The target is a bacterial globin.

Target sequence: MGFFSKLFGKSSTAPSAPAPEAAEPPMSPEEIKLVQESWEKCVPIADKAAELFYGKLFELDPSLKPLFKSDITEQGKKLMTMITTAVRSLTKLDEIVPAVQAMGKRHAGYGVKDEHYDTVAAALLWTLGQGLGDEFTADCEAAWVKTYTLLATTMKDAAAS

Starting binder sequence: QSVKEMFEDNQKETDELYDEYLKVEKLKEKGLDPDADKKAAALAVMLIINMLKQIALLLLAAQ

In silico complex, binder last:
Amino acid sequence: MGFFSKLFGKSSTAPSAPAPEAAEPPMSPEEIKLVQESWEKCVPIADKAAELFYGKLFELDPSLKPLFKSDITEQGKKLMTMITTAVRSLTKLDEIVPAVQAMGKRHAGYGVKDEHYDTVAAALLWTLGQGLGDEFTADCEAAWVKTYTLLATTMKDAAAS
Amino acid sequence: QSVKEMFEDNQKETDELYDEYLKVEKLKEKGLDPDADKKAAALAVMLIINMLKQIALLLLAAQ
């Protein structure tokens, strides 16, 4: 070893240990602010945002379109209202997570898989990018991904237990 | 068990959650439930996931 340190010179950038399967890290105040401020810019155009979201989904899978013919506008308004309510409450995650977990135990997870959620997340993120333009920065996108993942993971974990 | 049955179960659950959300919002507007904000936020999260799950189930059925 007389090469001293050449082997571990300095950092111990830990290799390859698998990511902990422990709980997701909480959102920072900065991440919450990015999500809340960006969503408030989308609120005045929520009907357009819903149109963009479903349009992107139908682009990704055109077979979905006939299944939503009659009520897509009303469903879109409901979805935008739910997102608004949830985003405005992100500072209360410690109260929301236990409530979601309690409700999730009543409702089975239905066997939906991560790839299905990935498709939906992609449509949502694309919609935010269209609505926000240059304001949908990499940091903003990462904060939205974290929000989506944390809430969906909380729900899936509660349903599985 | 079938994707169709799972979609119908998801729809029924979504309708029940949405009815509960509306009740909670009414209590919040009237100031009658000190926990109304937390309940509404939790219901909104579950509704988002169920509406997105409906889309995911339809993607599966289209295969």

Every structure and outcome here reflects how a prediction model sees the interface, and none comes from an experiment.

## Step 1: position 13

E to K at position 13 is expected to hurt, so the starting design remains the parent, the best design so far. In the binder's first helix, E13 lies against target H107 and hydrogen bonds to it. Lysine reverses the charge and cannot accept a hydrogen bond, a plausible cause, though the variant's pose is too uncertain to confirm it.

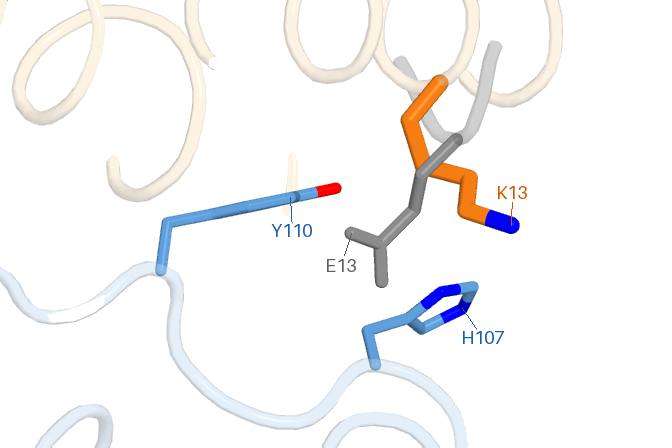
E to K at position 13 near target H107 and Y110, with the old side chain gray, the new one orange and target residues blue. These views use one predicted model apiece and draw its polar contacts as dashes; a bond that most other predictions lack is treated as absent in the text.

## Step 2: position 52

L to F at position 52 outperforms the parent in silico and is carried forward. In the second helix, leucine touches target F53, V120 and Y148. Phenylalanine keeps the last two and trades target F53 for L79, while binder Q63 gains a hydrogen bond to target H116. The larger ring probably fills this hydrophobic pocket more fully.

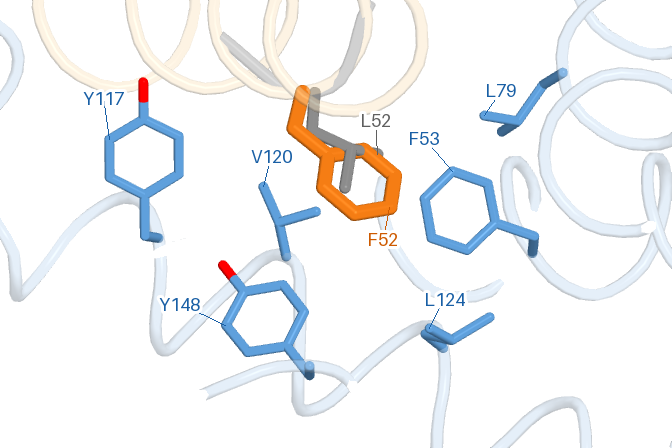
L to F at position 52, with target F53, L79, Y117, V120, L124 and Y148.

## Step 3: position 58

L to A at position 58 is expected to help greatly, and the variant becomes the parent. Late in the second helix, leucine meets target L64, L67 and F68, whereas alanine reaches only L67 and F68. Binder I55 gains contact with target F68, and binder Q54 loses its hydrogen bond to target Q75. Leucine may be too bulky here for the helix to settle well.

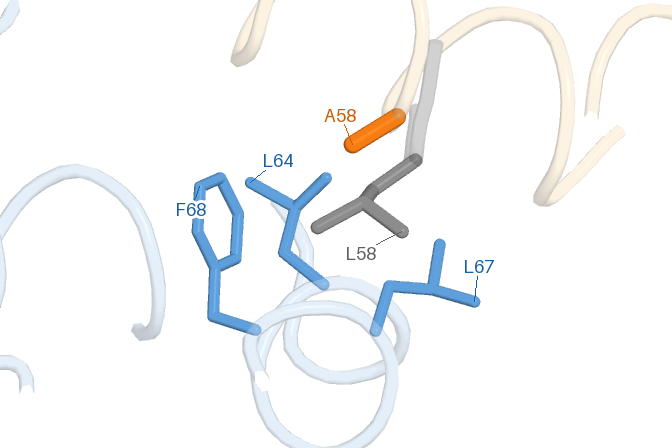
L to A at position 58, with target L64, L67 and F68.

## Step 4: positions 7, 51 and 56

Together, F to R at position 7, M to F at position 51 and A to M at position 56 outperform the parent in silico. All three are kept.

In the second helix, F51 adds target Q75 to methionine's contacts with K78 and L79. Binder M56 extends beyond alanine's partners, target V112 and Y117, to H116, V120 and M155. Position 7, in the first helix, only grazes the target with either residue. Fuller packing is a likely explanation, but no single replacement can take the credit.

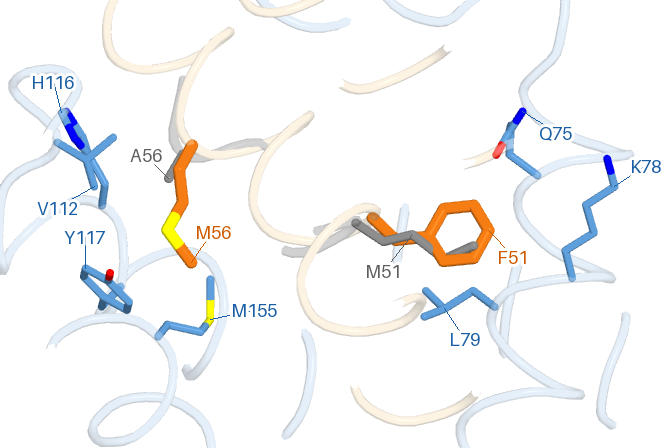
A to M at position 56 and M to F at position 51, with target Q75, K78, L79, V112, H116, Y117 and M155.

## Step 5: positions 46, 48 and 53

M to F at position 46, I to P at position 48 and K to L at position 53 are expected to hurt badly, and the parent stands.

Binder F46 leaves target V100 and reaches L7, F8 and A99, while binder L53 adds target H107 and M155. P48 keeps target M82 but exchanges L79 and I83 for A86. Proline in mid-helix disrupts backbone hydrogen bonding, making it the main suspect, although its effect is not isolated.

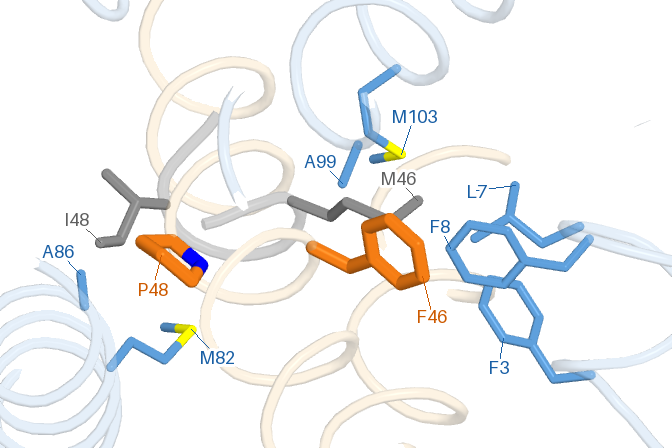
M to F at position 46 and I to P at position 48, with target L7, F8, M82, A86, A99 and M103.

## Step 6: position 58

A to V at position 58 performs on a par with the parent in silico, and alanine stays. Contact shifts from target L67 and F68 to L64 and P66, and binder I55 likewise moves from target F68 to L64. The site seems able to accommodate a modest increase in size.

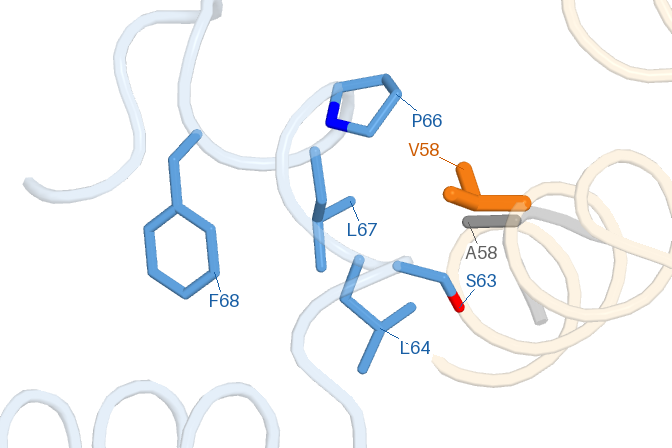
A to V at position 58, with target S63, L64, P66, L67 and F68.

## Step 7: positions 6, 38 and 58

The combination of M to W at position 6, K to Y at position 38 and A to I at position 58 underperforms in silico and is dropped.

Binder W6 rests against target Y110 and G111, where methionine only skims Y110. Y38 meets target I96, giving up lysine's contact with the oppositely charged E95. I58 touches target L64, L67 and F68, as leucine does before step 3. Renewed crowding or the lost charge pairing could be responsible.

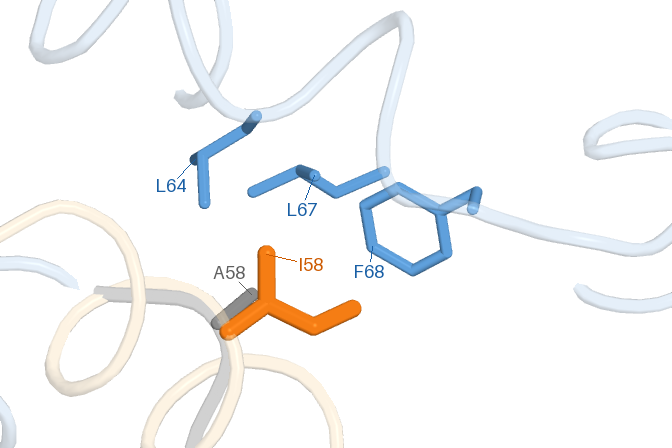
A to I at position 58, with target L64, L67 and F68.

## Step 8: position 37

D to P at position 37 is expected to make little difference and is not kept. Aspartate only brushes target K92, and proline has no consistent partner. This position lies early in the second helix, where proline is generally easier to tolerate than in the middle.

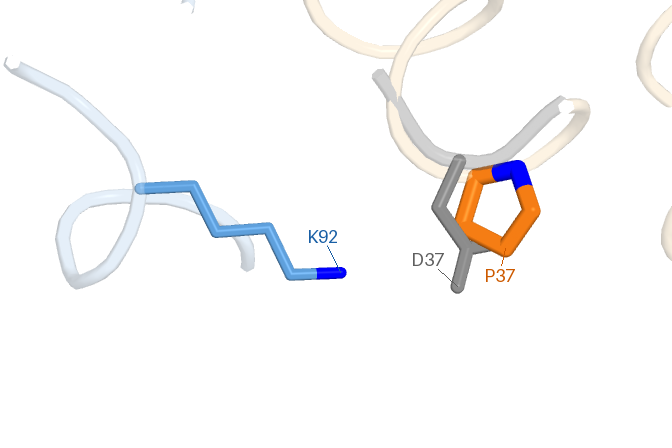
D to P at position 37, with target K92.

## Step 9: positions 6, 46 and 63

M to I at position 6, M to L at position 46 and Q to H at position 63 leave the prediction about level, so the parent is retained.

Binder I6 sits against target Y110, and L46 preserves methionine's contacts with target V100 and M103. At the binder's tail, H63 hydrogen bonds to target D61, where glutamine bonds to H116. These look like exchanges of comparable interactions.

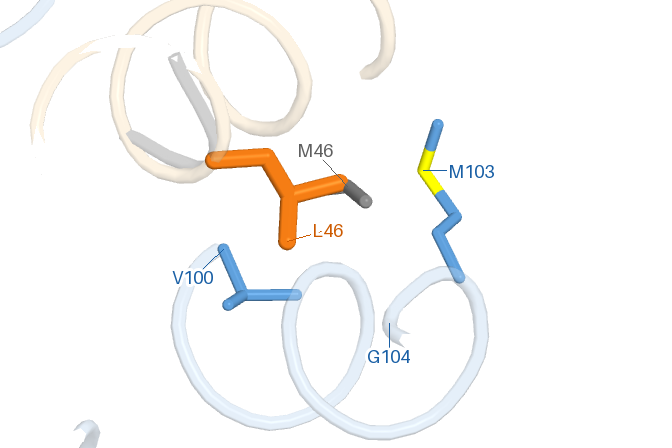
M to L at position 46, with target V100, M103 and G104.

## Step 10: position 60

L to V at position 60 roughly matches the parent in silico and is not adopted. Near the end of the second helix, both residues touch target G111, with valine meeting V112 instead of H116. Either aliphatic side chain appears adequate.

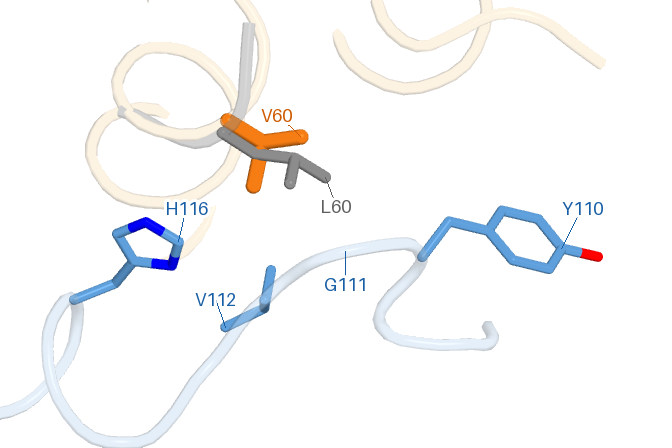
L to V at position 60, with target Y110, G111, V112 and H116.

## Step 11: position 41

A to K at position 41 is expected to hurt, and the parent keeps alanine. This second-helix residue normally nestles against target I96. Lysine instead reaches target S89 and forms a salt bridge with E95, but also comes close to the positive K92. Repulsion and added bulk may outweigh the bridge, and binder Y21, M46 and M56 lose contacts as well.

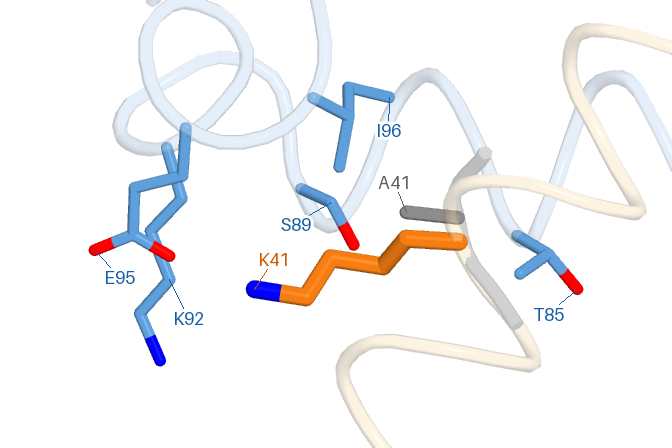
A to K at position 41, with target T85, S89, K92, E95 and I96.

## Step 12: position 7

R to E at position 7 underperforms by a wide margin in silico and is discarded. Arginine has only glancing contact with target L67 and F68, and glutamate has none that persists, which hardly explains so large a change. Binder Y18 and Y21 lose packing against target M82 and T85, respectively, but whether that matters is unclear.

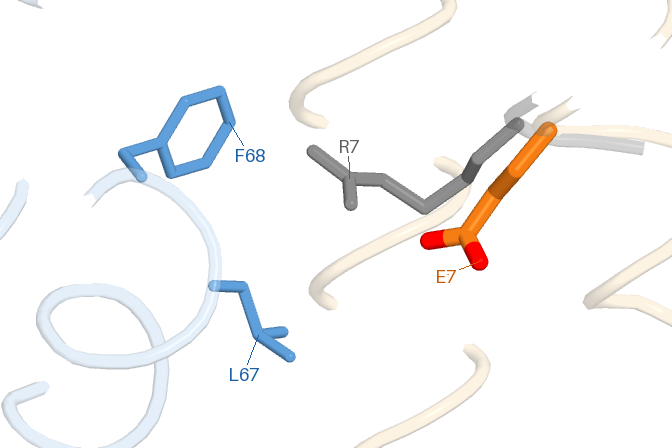
R to E at position 7, with target L67 and F68.

## Step 13: position 11

For Q to T at position 11, the predicted effect is negligible, and the parent is unchanged. Glutamine, in the first helix, just reaches target Q75, while threonine finds no lasting contact. Binder Y18 loses target M82 at no evident cost.

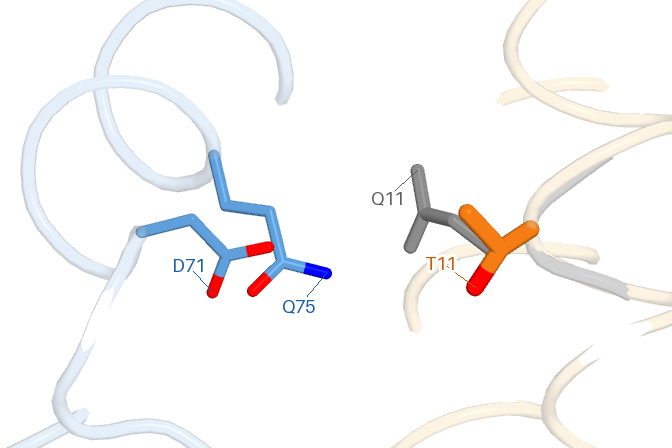
Q to T at position 11, with target D71 and Q75.

## Step 14: position 53

K to I at position 53 comes out about even in silico, so lysine remains. Isoleucine keeps target Y110 and adds H107 and M155. Losses elsewhere may offset this, as binder Y18, Y21 and A41 give up packing against target M82, T85 and I96, respectively. The same tyrosine contacts disappear in step 12, so they are unlikely to explain that result alone.

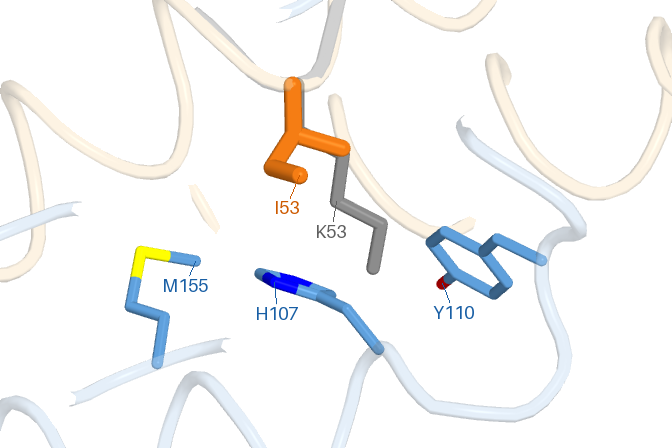
K to I at position 53, with target H107, Y110 and M155.

## Step 15: positions 7, 52 and 53

With R to W at position 7, F to V at position 52 and K to L at position 53, the design severely underperforms in silico. None is kept.

Binder F52 spans target F53, L79, V120, Y148 and L151, but valine reaches only V120. Binder W7 stays marginal, and L53 moves from target Y110 to H107. An underfilled pocket would agree with step 2, though the other replacements may contribute.

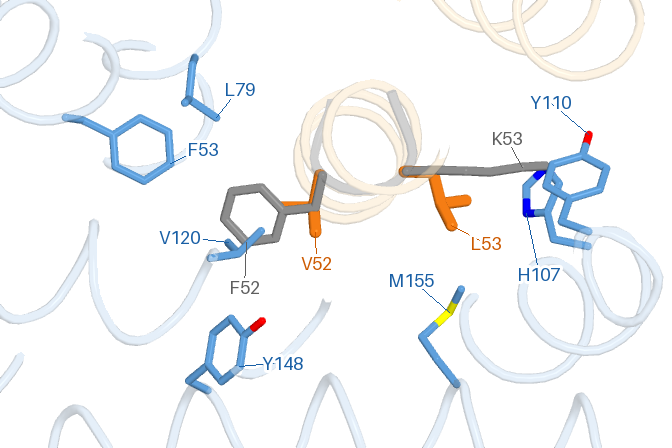
F to V at position 52 and K to L at position 53, with target F53, L79, H107, Y110, V120 and Y148.

## Step 16: position 11

Q to M at position 11 is expected neither to help nor to hurt, and glutamine stays. Like threonine, methionine gives up the faint contact with target Q75 and finds no regular substitute, suggesting that this position contributes little.

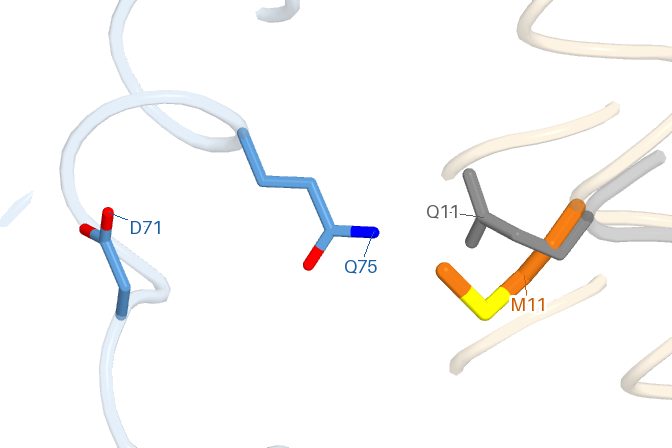
Q to M at position 11, with target D71 and Q75.

## Step 17: positions 38, 57 and 59

K to I at position 38, L to G at position 57 and L to S at position 59 are expected to hurt substantially and are dropped.

Binder L59 lies among target D61, L64, H116 and T119, whereas serine offers only a hydrogen bond to D61. Glycine removes light contacts with target Y110 and V112 and may loosen the helix. Binder I38 touches target K92 and E95 but lacks lysine's charge. Any of these could contribute.

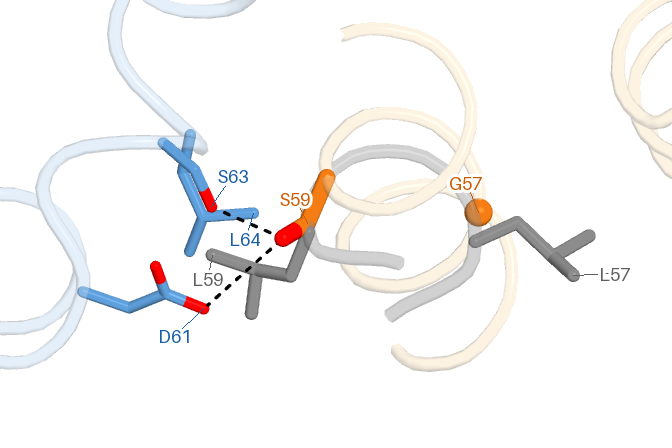
L to S at position 59 and L to G at position 57, with the old binder overlaid on the new pose beside target D61, S63 and L64.

## Step 18: position 6

On its own, M to W at position 6 roughly ties with the parent in silico and is not carried forward. Tryptophan engages target Y110 more fully, while binder V45 gains target I96 and binder I48 loses target L79. This suggests that the decline in step 7 involves position 38 or 58.

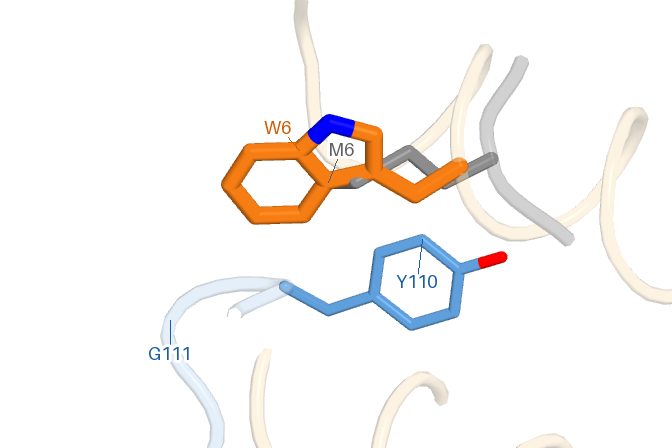
M to W at position 6, with target Y110 and G111.

## Step 19: positions 44, 53 and 56

A to Y at position 44, K to Y at position 53 and M to I at position 56 underperform heavily in silico, leaving the parent in place.

In the parent, A44 faces target M82 and T85, K53 lies along target Y110, and M56 reaches between target V112, Y117 and M155. The variant cannot be placed reliably, so its contacts offer no explanation. Crowding by tyrosine at position 44 is one possibility.

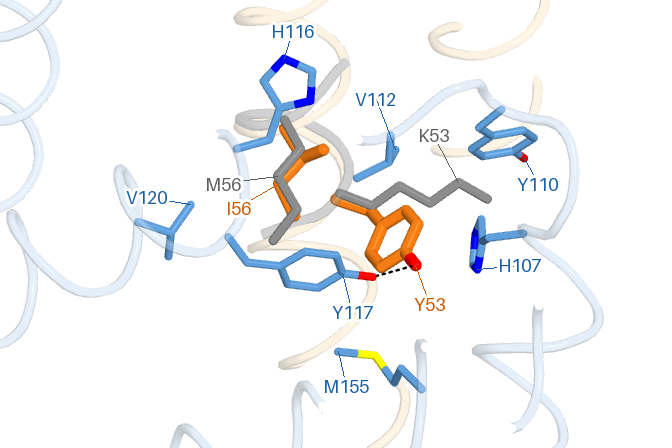
M to I at position 56 and K to Y at position 53, with target H107, Y110, V112, H116, Y117, V120 and M155.

## The best design and what the predictions favor

The best design is the one from step 4, which far outperforms the start in silico and has a confidently predicted interface. It carries R7, F51, F52, M56 and A58.

Final binder sequence: QSVKEMREDNQKETDELYDEYLKVEKLKEKGLDPDADKKAAALAVMLIINFFKQIMLALLAAQ

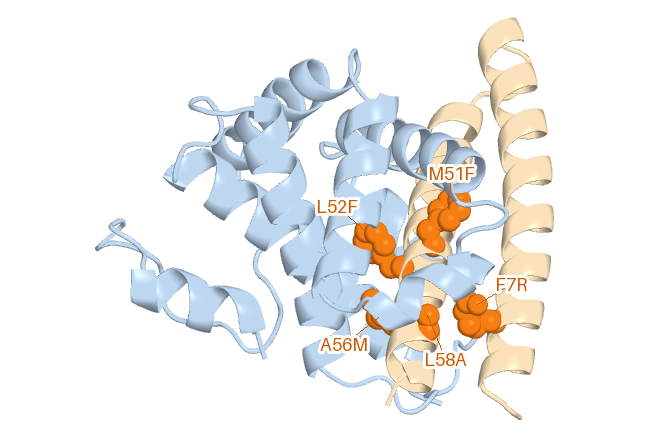
The final complex, with the target pale blue, the binder pale orange and side chains that differ from the start as orange spheres.

The predictions favor a long, largely hydrophobic second helix. At its center, binder F52 occupies the pocket formed by target F53, L79, V120, Y148 and L151, where an aromatic ring is preferred to leucine. Binder I48 and I55 flank it, and V45, M46, I49 and L59 extend the nonpolar surface. F51 and M56 add broad contacts, although their predicted benefit is seen only together with R7. From the first helix, Y18 and Y21 cover target K78, M82 and T85.

Other binder positions appear to need restraint. Alanine or valine is favored at 58, beside target L64 to F68, and alanine is preferred to lysine at 41. Positions 6, 11, 37, 53 and 60 each tolerate a replacement with little predicted change, so extra contact alone is no assurance of improvement.

The predictions argue directly against glutamate at 7, lysine at 13 or 41, and leucine at 58. Less certainly, because the evidence comes from combined replacements, they favor keeping proline and glycine out of the body of the second helix, avoiding bulk at 44, and retaining large hydrophobic side chains at 52 and 59.